The binder covered a surface of 5-formyltetrahydrofolate cyclo-ligase from Devosiaceae that was built mostly from loops, rich in aromatic and aliphatic side chains and bordered by a polar helix. The binder itself was a nanobody of 119 residues.

Target sequence: MSEQTVDEKEAIDARKAALRTEAHEKRGGLSSSFRKEAARAAAETFIAAVPVPFEQTISIYWAIRDELDCTPLLSHFMDDGHKVCLPVVMGRGLPLEMRLWSPTDPLVPNGFNTLAPPETAQKVIPDIVVTPLLGFDKEGTRLGYGGGYYDRSLASWPQKPLLVGYAFGVQEFDHLPRDTHDVPLDMVVTENGVRRFSAAE

Starting nanobody: ELQLVESGGGLVQAGGSLTVSCAASGDLSNFDIVGWSRQAPGKERELVAEIYSDGTTYYADTVKGRFTISRDNAKNTLYLQMNSLKPEDTAMYYCAAGLPPSAPGNEHWGQGTQVTVSG

Folding the sequences together gives this model.
């Protein structure tokens, strides 16, 4: 009985590992000039397609490595006077804490080898979350790095934000496996446009 | 607080081999991405090779087939074996580690080790 379930899980884990290998190759193969142009195009796409009321708070990430750079998007919302928060690592296995931030505020050591807005910064629950990812599919399934930080944070909040994947177009897959705890995207923005995922259709 | 210290750089003749290493003061297995980048004089830093938390690897096209990235968990050390070296591989080589979720300062860099390939 449980041996059949173990074999199925091993097969699922092997597929995820192969998909992550493919995702890294697709994203890692892009030129620096393409990445810069994609960052500008994705920001223009988001701004045109996703209304953000001034009373709402948007969470924007700080790109590392090959992630789609969201600095143009961050700059837009800061320049327009929108509320922006940054994710703060509280520890492995813990939900993120979101703190309001503006470019005139310092970023200080937070522990866990990260920087953060100071502890005195206002803690918020975002209305819109812009998240990086390794891959996505047409059902809104995310392929992540496996740390589970965003999924744990979403589960800890009383109100679910609009979850927007921010990615290069080449990161789309035909099908991605979804675990029970994975929170699907509401939409994805790429340099090529917007894909919206509807629960009712 | 995490310190990454590269070593093993030096002068090598074209066609030769060299291994650079990166010793970490903290547990590298806690980071989702560890790897090597390089920067030649007057050029932008470029990604060379990475290992991800699931053990998969990535190599830039310019080094694929010539370079091998590896790690020794017992020694908490990352390696880059460089074979068939070319003058174009001359650069400062940096070890880096990254921890999602992409918060500010989530990326850590060493001070680098110089590799010079004479031809």

All complexes were modelled, and the binding outcomes were predicted from them rather than measured. Residues are numbered sequentially along each chain, without an antibody scheme. Each mutant was compared with the template, meaning the best design up to that point.

## Ile33→Val

Ile33, in the binder's CDR1, lay against target Arg65 and Tyr145. With Ile33→Val, predicted binding was comparable to the template's, and isoleucine stayed. Valine still reached Arg65 but not Tyr145, and a backbone hydrogen bond from binder Leu2 to target Asn113 disappeared. The extra carbon of isoleucine apparently contributed little.

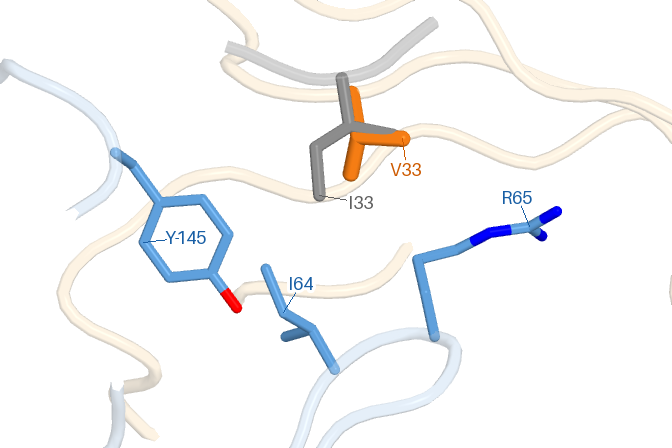
Ile33→Val beside target Ile64, Arg65 and Tyr145, with the old side chain gray, the new one orange and target residues blue. Only one of the repeated predictions is pictured each time, with dashes for its possible hydrogen bonds; the text follows the consensus of the predictions, so the two can differ.

## Pro101→Ala

Pro101, in CDR3, sat among target Val89, Leu96, Tyr149 and Tyr150. The computed verdict on Pro101→Ala was beneficial, and this mutant became the template. Alanine touched target Pro132 and Tyr150, and binder Asn106 gained a hydrogen bond to the backbone of target Leu115, although some contacts with target Tyr61 and Asn113 were lost. Removing the proline ring may have let the loop settle more comfortably.

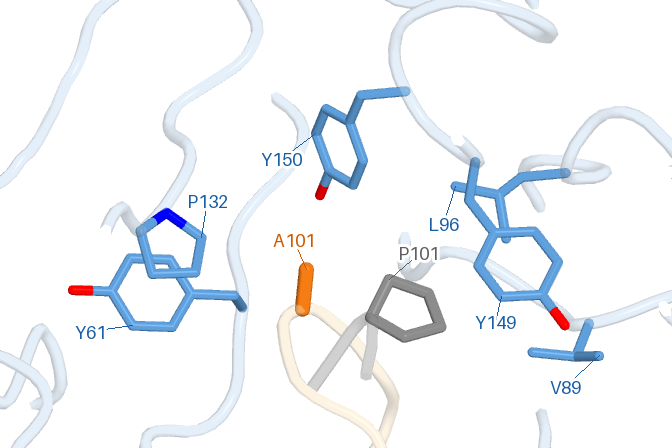
Pro101→Ala among target Val89, Leu96, Pro132, Tyr149 and Tyr150.

## Asn106→Leu

Besides bonding to the backbone of target Leu115, Asn106 of CDR3 rested on target Thr114. Asn106→Leu was a predicted setback and was dropped. Leucine kept the Thr114 contact, but its side chain could not form the hydrogen bond, and binder Ser102 lost its backbone bond to target Trp62. A branched hydrocarbon here probably displaced the neighbouring stretch of loop.

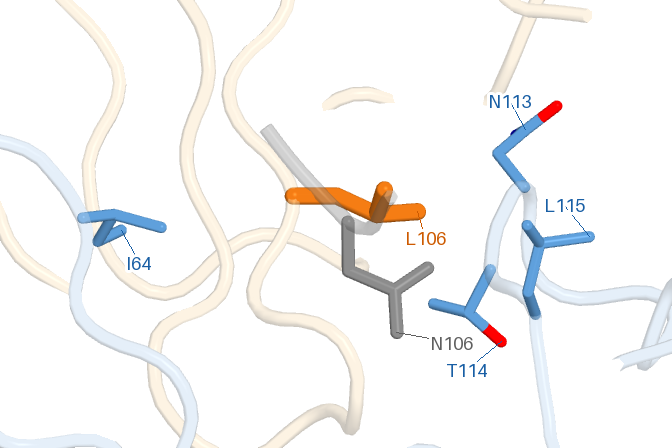
Asn106→Leu with target Ile64, Asn113, Thr114 and Leu115.

## Glu50→Pro

Glu50, in CDR2, formed a salt bridge with target Arg65. Glu50→Pro was predicted to reduce affinity sharply, so the template stood. The mutant could not be placed reliably on the target, leaving no contacts to interpret. Proline removed both the negative charge and a backbone NH, so the cause could have been the missing salt bridge, a distorted nanobody strand, or both.

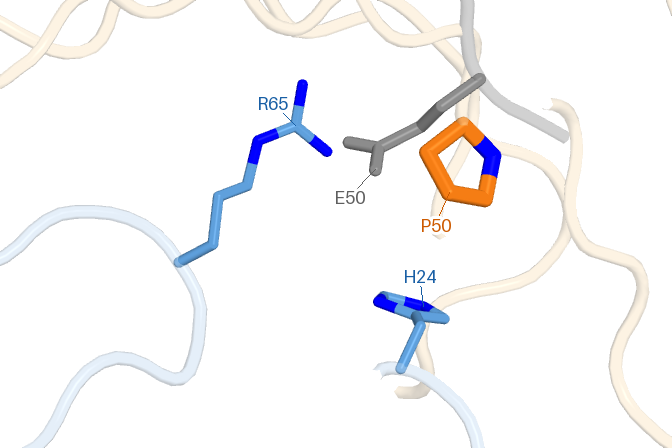
Glu50→Pro with target His24 and Arg65.

## Pro104→Tyr

Pro104, in CDR3, leaned on target Trp62 and Leu107. In the Pro104→Tyr mutant the modelled interaction was weakened, and proline was retained. Tyrosine kept both partners and even added packing and a backbone hydrogen bond with target Leu115. However, binder Ala101 shifted from target Pro132 and Tyr150 to Tyr149, suggesting that the large ring was accommodated at a cost elsewhere in the loop.

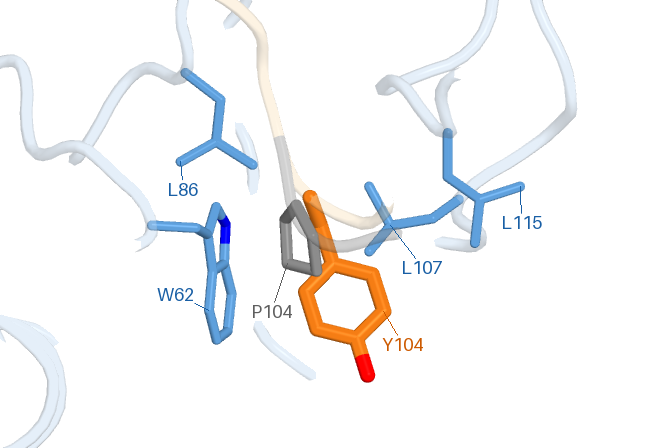
Pro104→Tyr with target Trp62, Leu86, Leu107 and Leu115.

## Asn106→Tyr

Binder Asn106 still touched target Thr114 and bonded to the backbone of Leu115. The prediction for Asn106→Tyr was strongly affinity-reducing, and the mutant was set aside. No dependable bound arrangement emerged. Taken with the leucine result, this suggested limited room at position 106, with the aromatic ring harder to fit than the aliphatic chain.

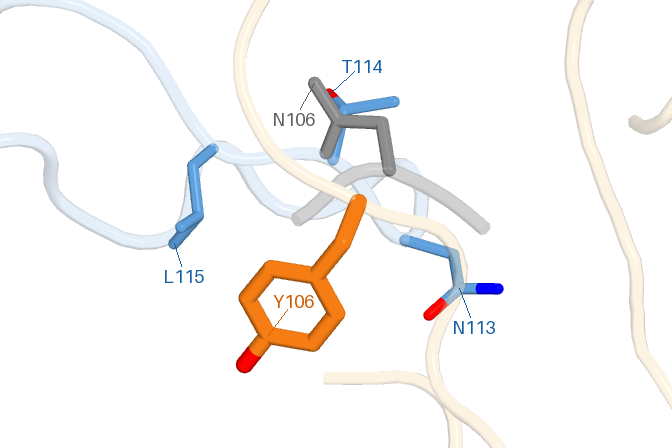
Asn106→Tyr with target Asn113, Thr114 and Leu115.

## Gly98→Trp

Gly98, in CDR3, only grazed target Ile64 and Arg65. The binder with Gly98→Trp was expected to bind about as well as the template, which was kept. The indole lay against both residues, but binder Glu107 lost its salt bridge and hydrogen bond to Arg65, and binder Leu47 left target His24. The new packing seems to have roughly offset these losses.

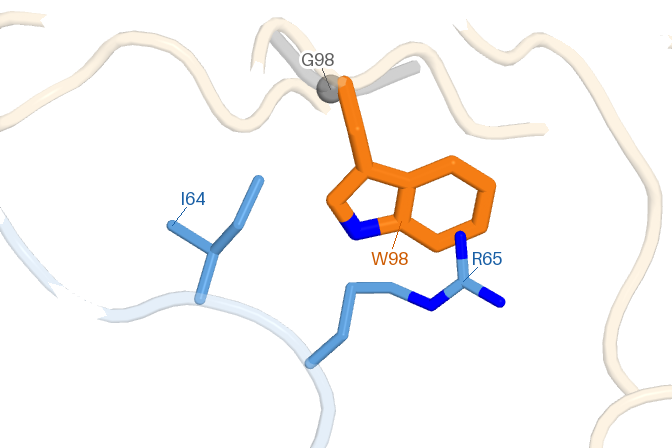
Gly98→Trp with target Ile64 and Arg65.

## Leu99→Phe

Leu99, in CDR3, touched target Val89. The computed verdict on Leu99→Phe was detrimental, so leucine remained. Phenylalanine held on to Val89 and also reached target Tyr149. The contacts did not explain the decline, a reminder that touching more of the target need not improve a design.

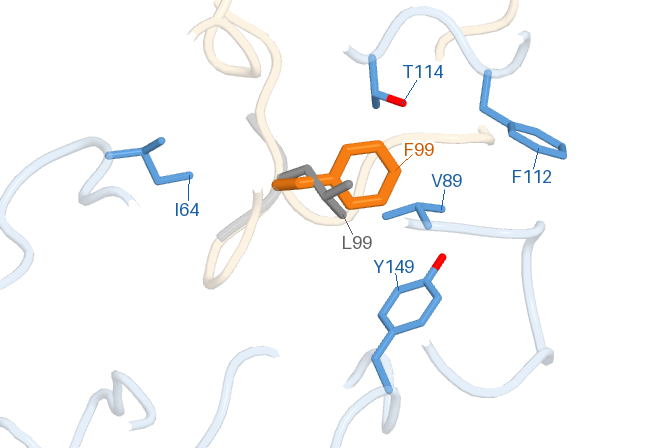
Leu99→Phe with target Ile64, Val89, Phe112, Thr114 and Tyr149.

## Ser102→Gly

Ser102, in CDR3, held target Trp62 through a hydrogen bond between the two backbones. Ser102→Gly was a predicted improvement and joined Ala101 in the template. The bond, which needed no side chain, survived. Binder Ala103 now met target Thr114 and binder Pro104 met target Leu86, while binder Asn106 left Thr114 and Ala101 exchanged target Pro132 and Tyr150 for Tyr149. The small size or backbone freedom of glycine probably helped the loop reseat.

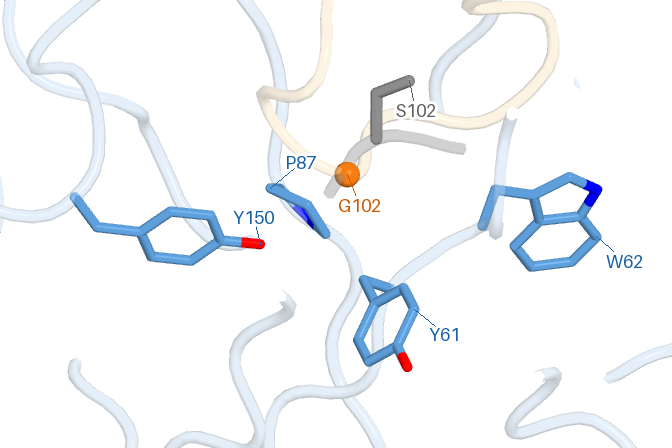
Ser102→Gly with target Tyr61, Trp62, Pro87 and Tyr150.

## Asn106→Gly

In this template, binder Asn106 lay against target Ile64 and hydrogen-bonded to the backbone of target Trp62. Asn106→Gly was predicted to enhance affinity and was carried forward. Glycine merely brushed target Ile64, Asn113 and Thr114, and binder Glu50 no longer packed against target Arg65. Since glycine outranked asparagine, which had outranked leucine and tyrosine, space or flexibility here seemed to matter more than a side-chain hydrogen bond.

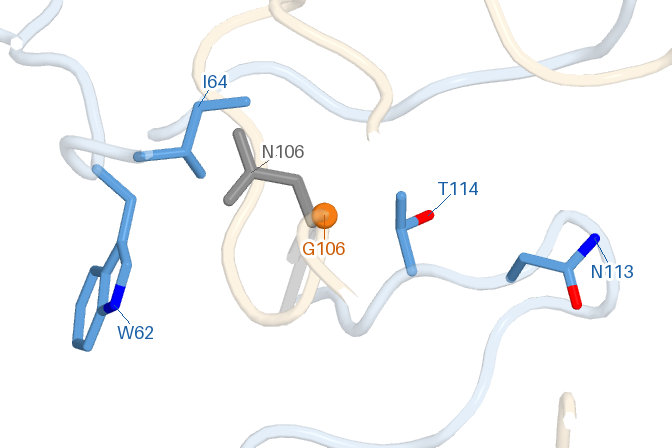
Asn106→Gly with target Trp62, Ile64, Asn113 and Thr114.

## Tyr52→His

Tyr52, in CDR2, contacted target Arg20, His24 and Tyr145 and hydrogen-bonded to His24. In the Tyr52→His mutant the modelled interaction was preserved, and the template was unchanged. Histidine gave up the packing but kept the hydrogen bond, and binder Glu50 formed its own bond to His24. That added polar contact may have compensated for the smaller ring.

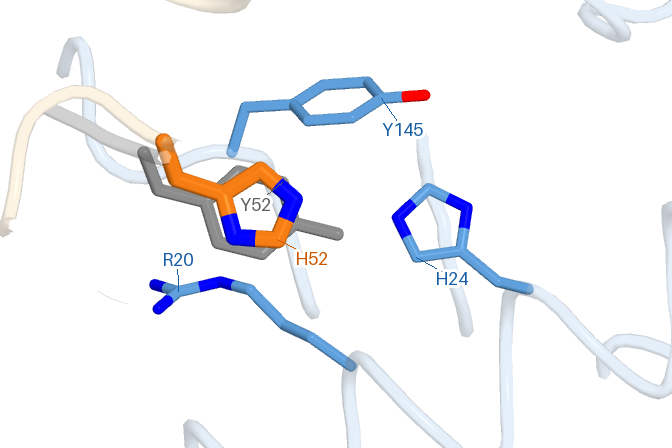
Tyr52→His with target Arg20, His24 and Tyr145.

## Gly105→Val

Gly105, in CDR3, made only light contact with target Trp62, Asn113, Thr114 and Leu115. Gly105→Val was computed to be strongly affinity-reducing and was discarded. Valine pressed on target Ile64, and binder Gly106 gained a backbone bond to target Asn113. Meanwhile binder Pro104 lost target Leu86, and framework Glu44 lost its bond to the backbone of target Ser32. A β-branched residue probably could not adopt glycine's conformation, shifting both loop and framework.

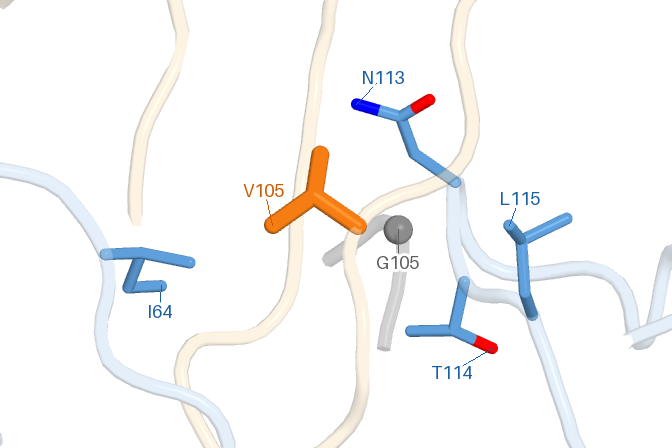
Gly105→Val with target Ile64, Asn113, Thr114 and Leu115.

## Ala103→Ile

Ala103, in CDR3, rested on target Thr114. Ala103→Ile gave a far weaker predicted binder than the template, and alanine stayed. Isoleucine additionally reached target Pro87, Val88 and Val89, but binder Ile33 came off target Arg65 and binder Glu44 lost its bond to the target Ser32 backbone. The larger side chain may have acted as a wedge, gaining local contacts while disturbing distant ones.

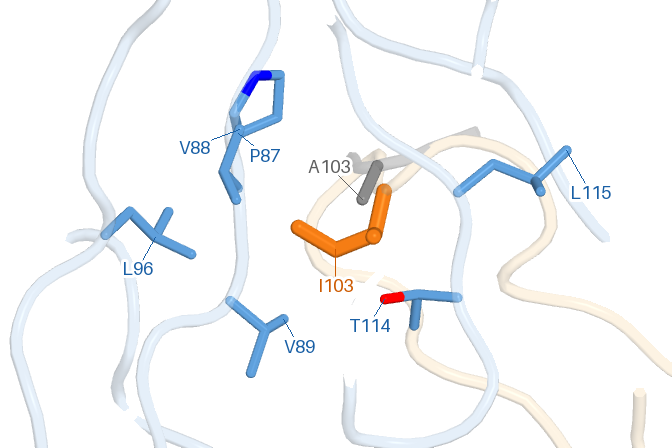
Ala103→Ile with target Pro87, Val88, Val89 and Thr114.

## Asn30→His

Asn30, in CDR1, lay just within reach of target Arg92. The computed verdict on Asn30→His was inconsequential, and the mutation was not adopted. Histidine formed a hydrogen bond to Arg92 through its backbone, so the identity of the side chain probably mattered little.

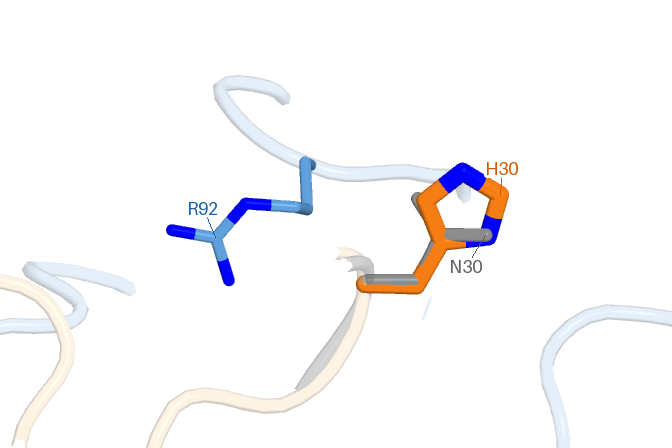
Asn30→His with target Arg92.

## Pro104→Ile

Binder Pro104 now nestled among target Trp62, Leu86, Leu107 and Leu115, sharing a backbone hydrogen bond with Leu115. Pro104→Ile was predicted to be a wash, and proline remained. Isoleucine reproduced all these contacts, and binder Leu99 picked up target Phe112. This hydrophobic pocket appeared to accept either aliphatic residue, whereas the larger, more polar tyrosine had fared worse in an earlier template.

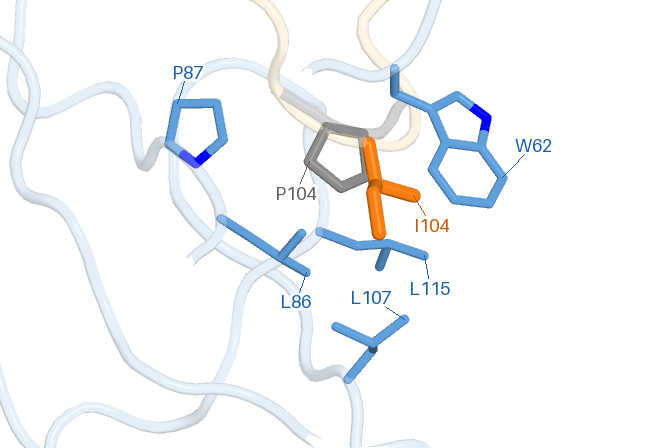
Pro104→Ile with target Trp62, Leu86, Leu107 and Leu115.

## Gly102→Leu

Binder Gly102 made its backbone hydrogen bond to target Trp62. Compared with the template, Gly102→Leu was predicted to reduce affinity greatly, and it was rejected. Leucine kept the bond and added contacts with target Leu96, Tyr149 and Tyr150. In the framework, Glu44 lost its bond to the target Ser32 backbone, and Asp61 moved away from the like-charged target Glu25. With glycine ahead of serine and far ahead of leucine, bulk here likely kept the nanobody from seating fully.

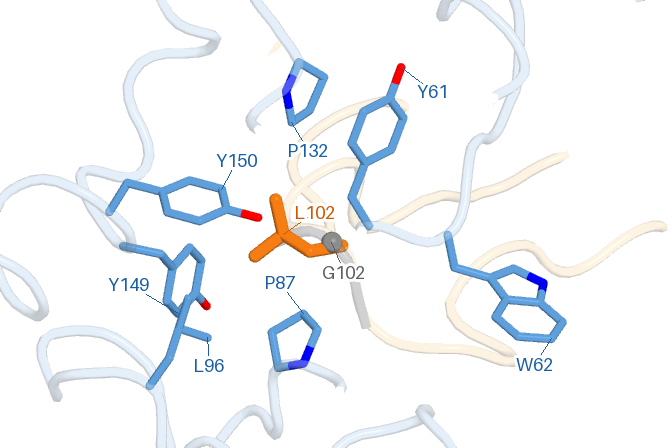
Gly102→Leu with target Trp62, Leu96, Tyr149 and Tyr150.

## What the predictions favored

The best design carried Pro101→Ala, Ser102→Gly and Asn106→Gly. It ranked far above the start in predicted binding, and its interface was modelled with confidence.

Final nanobody: ELQLVESGGGLVQAGGSLTVSCAASGDLSNFDIVGWSRQAPGKERELVAEIYSDGTTYYADTVKGRFTISRDNAKNTLYLQMNSLKPEDTAMYYCAAGLPAGAPGGEHWGQGTQVTVSG

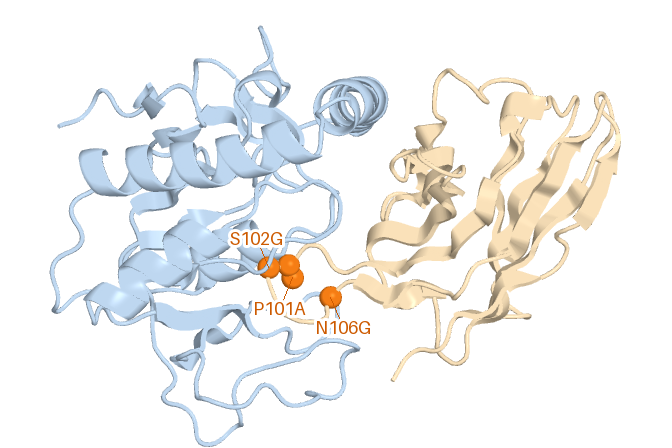
The whole final complex, with the target pale blue, the binder pale orange and the side chains that differ from the start as orange spheres.

The predictions favored a slim CDR3 that presented its backbone to the target: alanine at 101 and 103, and glycine at 102, 105 and 106. The backbones of binder residues 101, 102 and 104 bonded to target Tyr150, Trp62 and Leu115, respectively. Position 104 supplied the hydrophobic anchor, with proline or isoleucine in the pocket lined by target Trp62, Leu86, Leu107 and Leu115.

Around that loop, the favored design held target Arg65 with the acidic side chains of Glu50 and Glu107. Binder Tyr52 offered a hydrogen-bonding ring to target His24, a role histidine also filled. Binder Asp54 paired with target Arg20, Glu44 with target Ser32, and His108 with target Asn113, though these positions were not varied. Binder positions 30, 33 and 98 tolerated the substitutions tried.

The predictions argued against proline at binder position 50, phenylalanine at 99, tyrosine at 104 and added bulk at 102, 103, 105 or 106. Larger CDR3 side chains often gained contacts and still ranked lower, so the modelled preference was for small residues around a single compact hydrophobic anchor.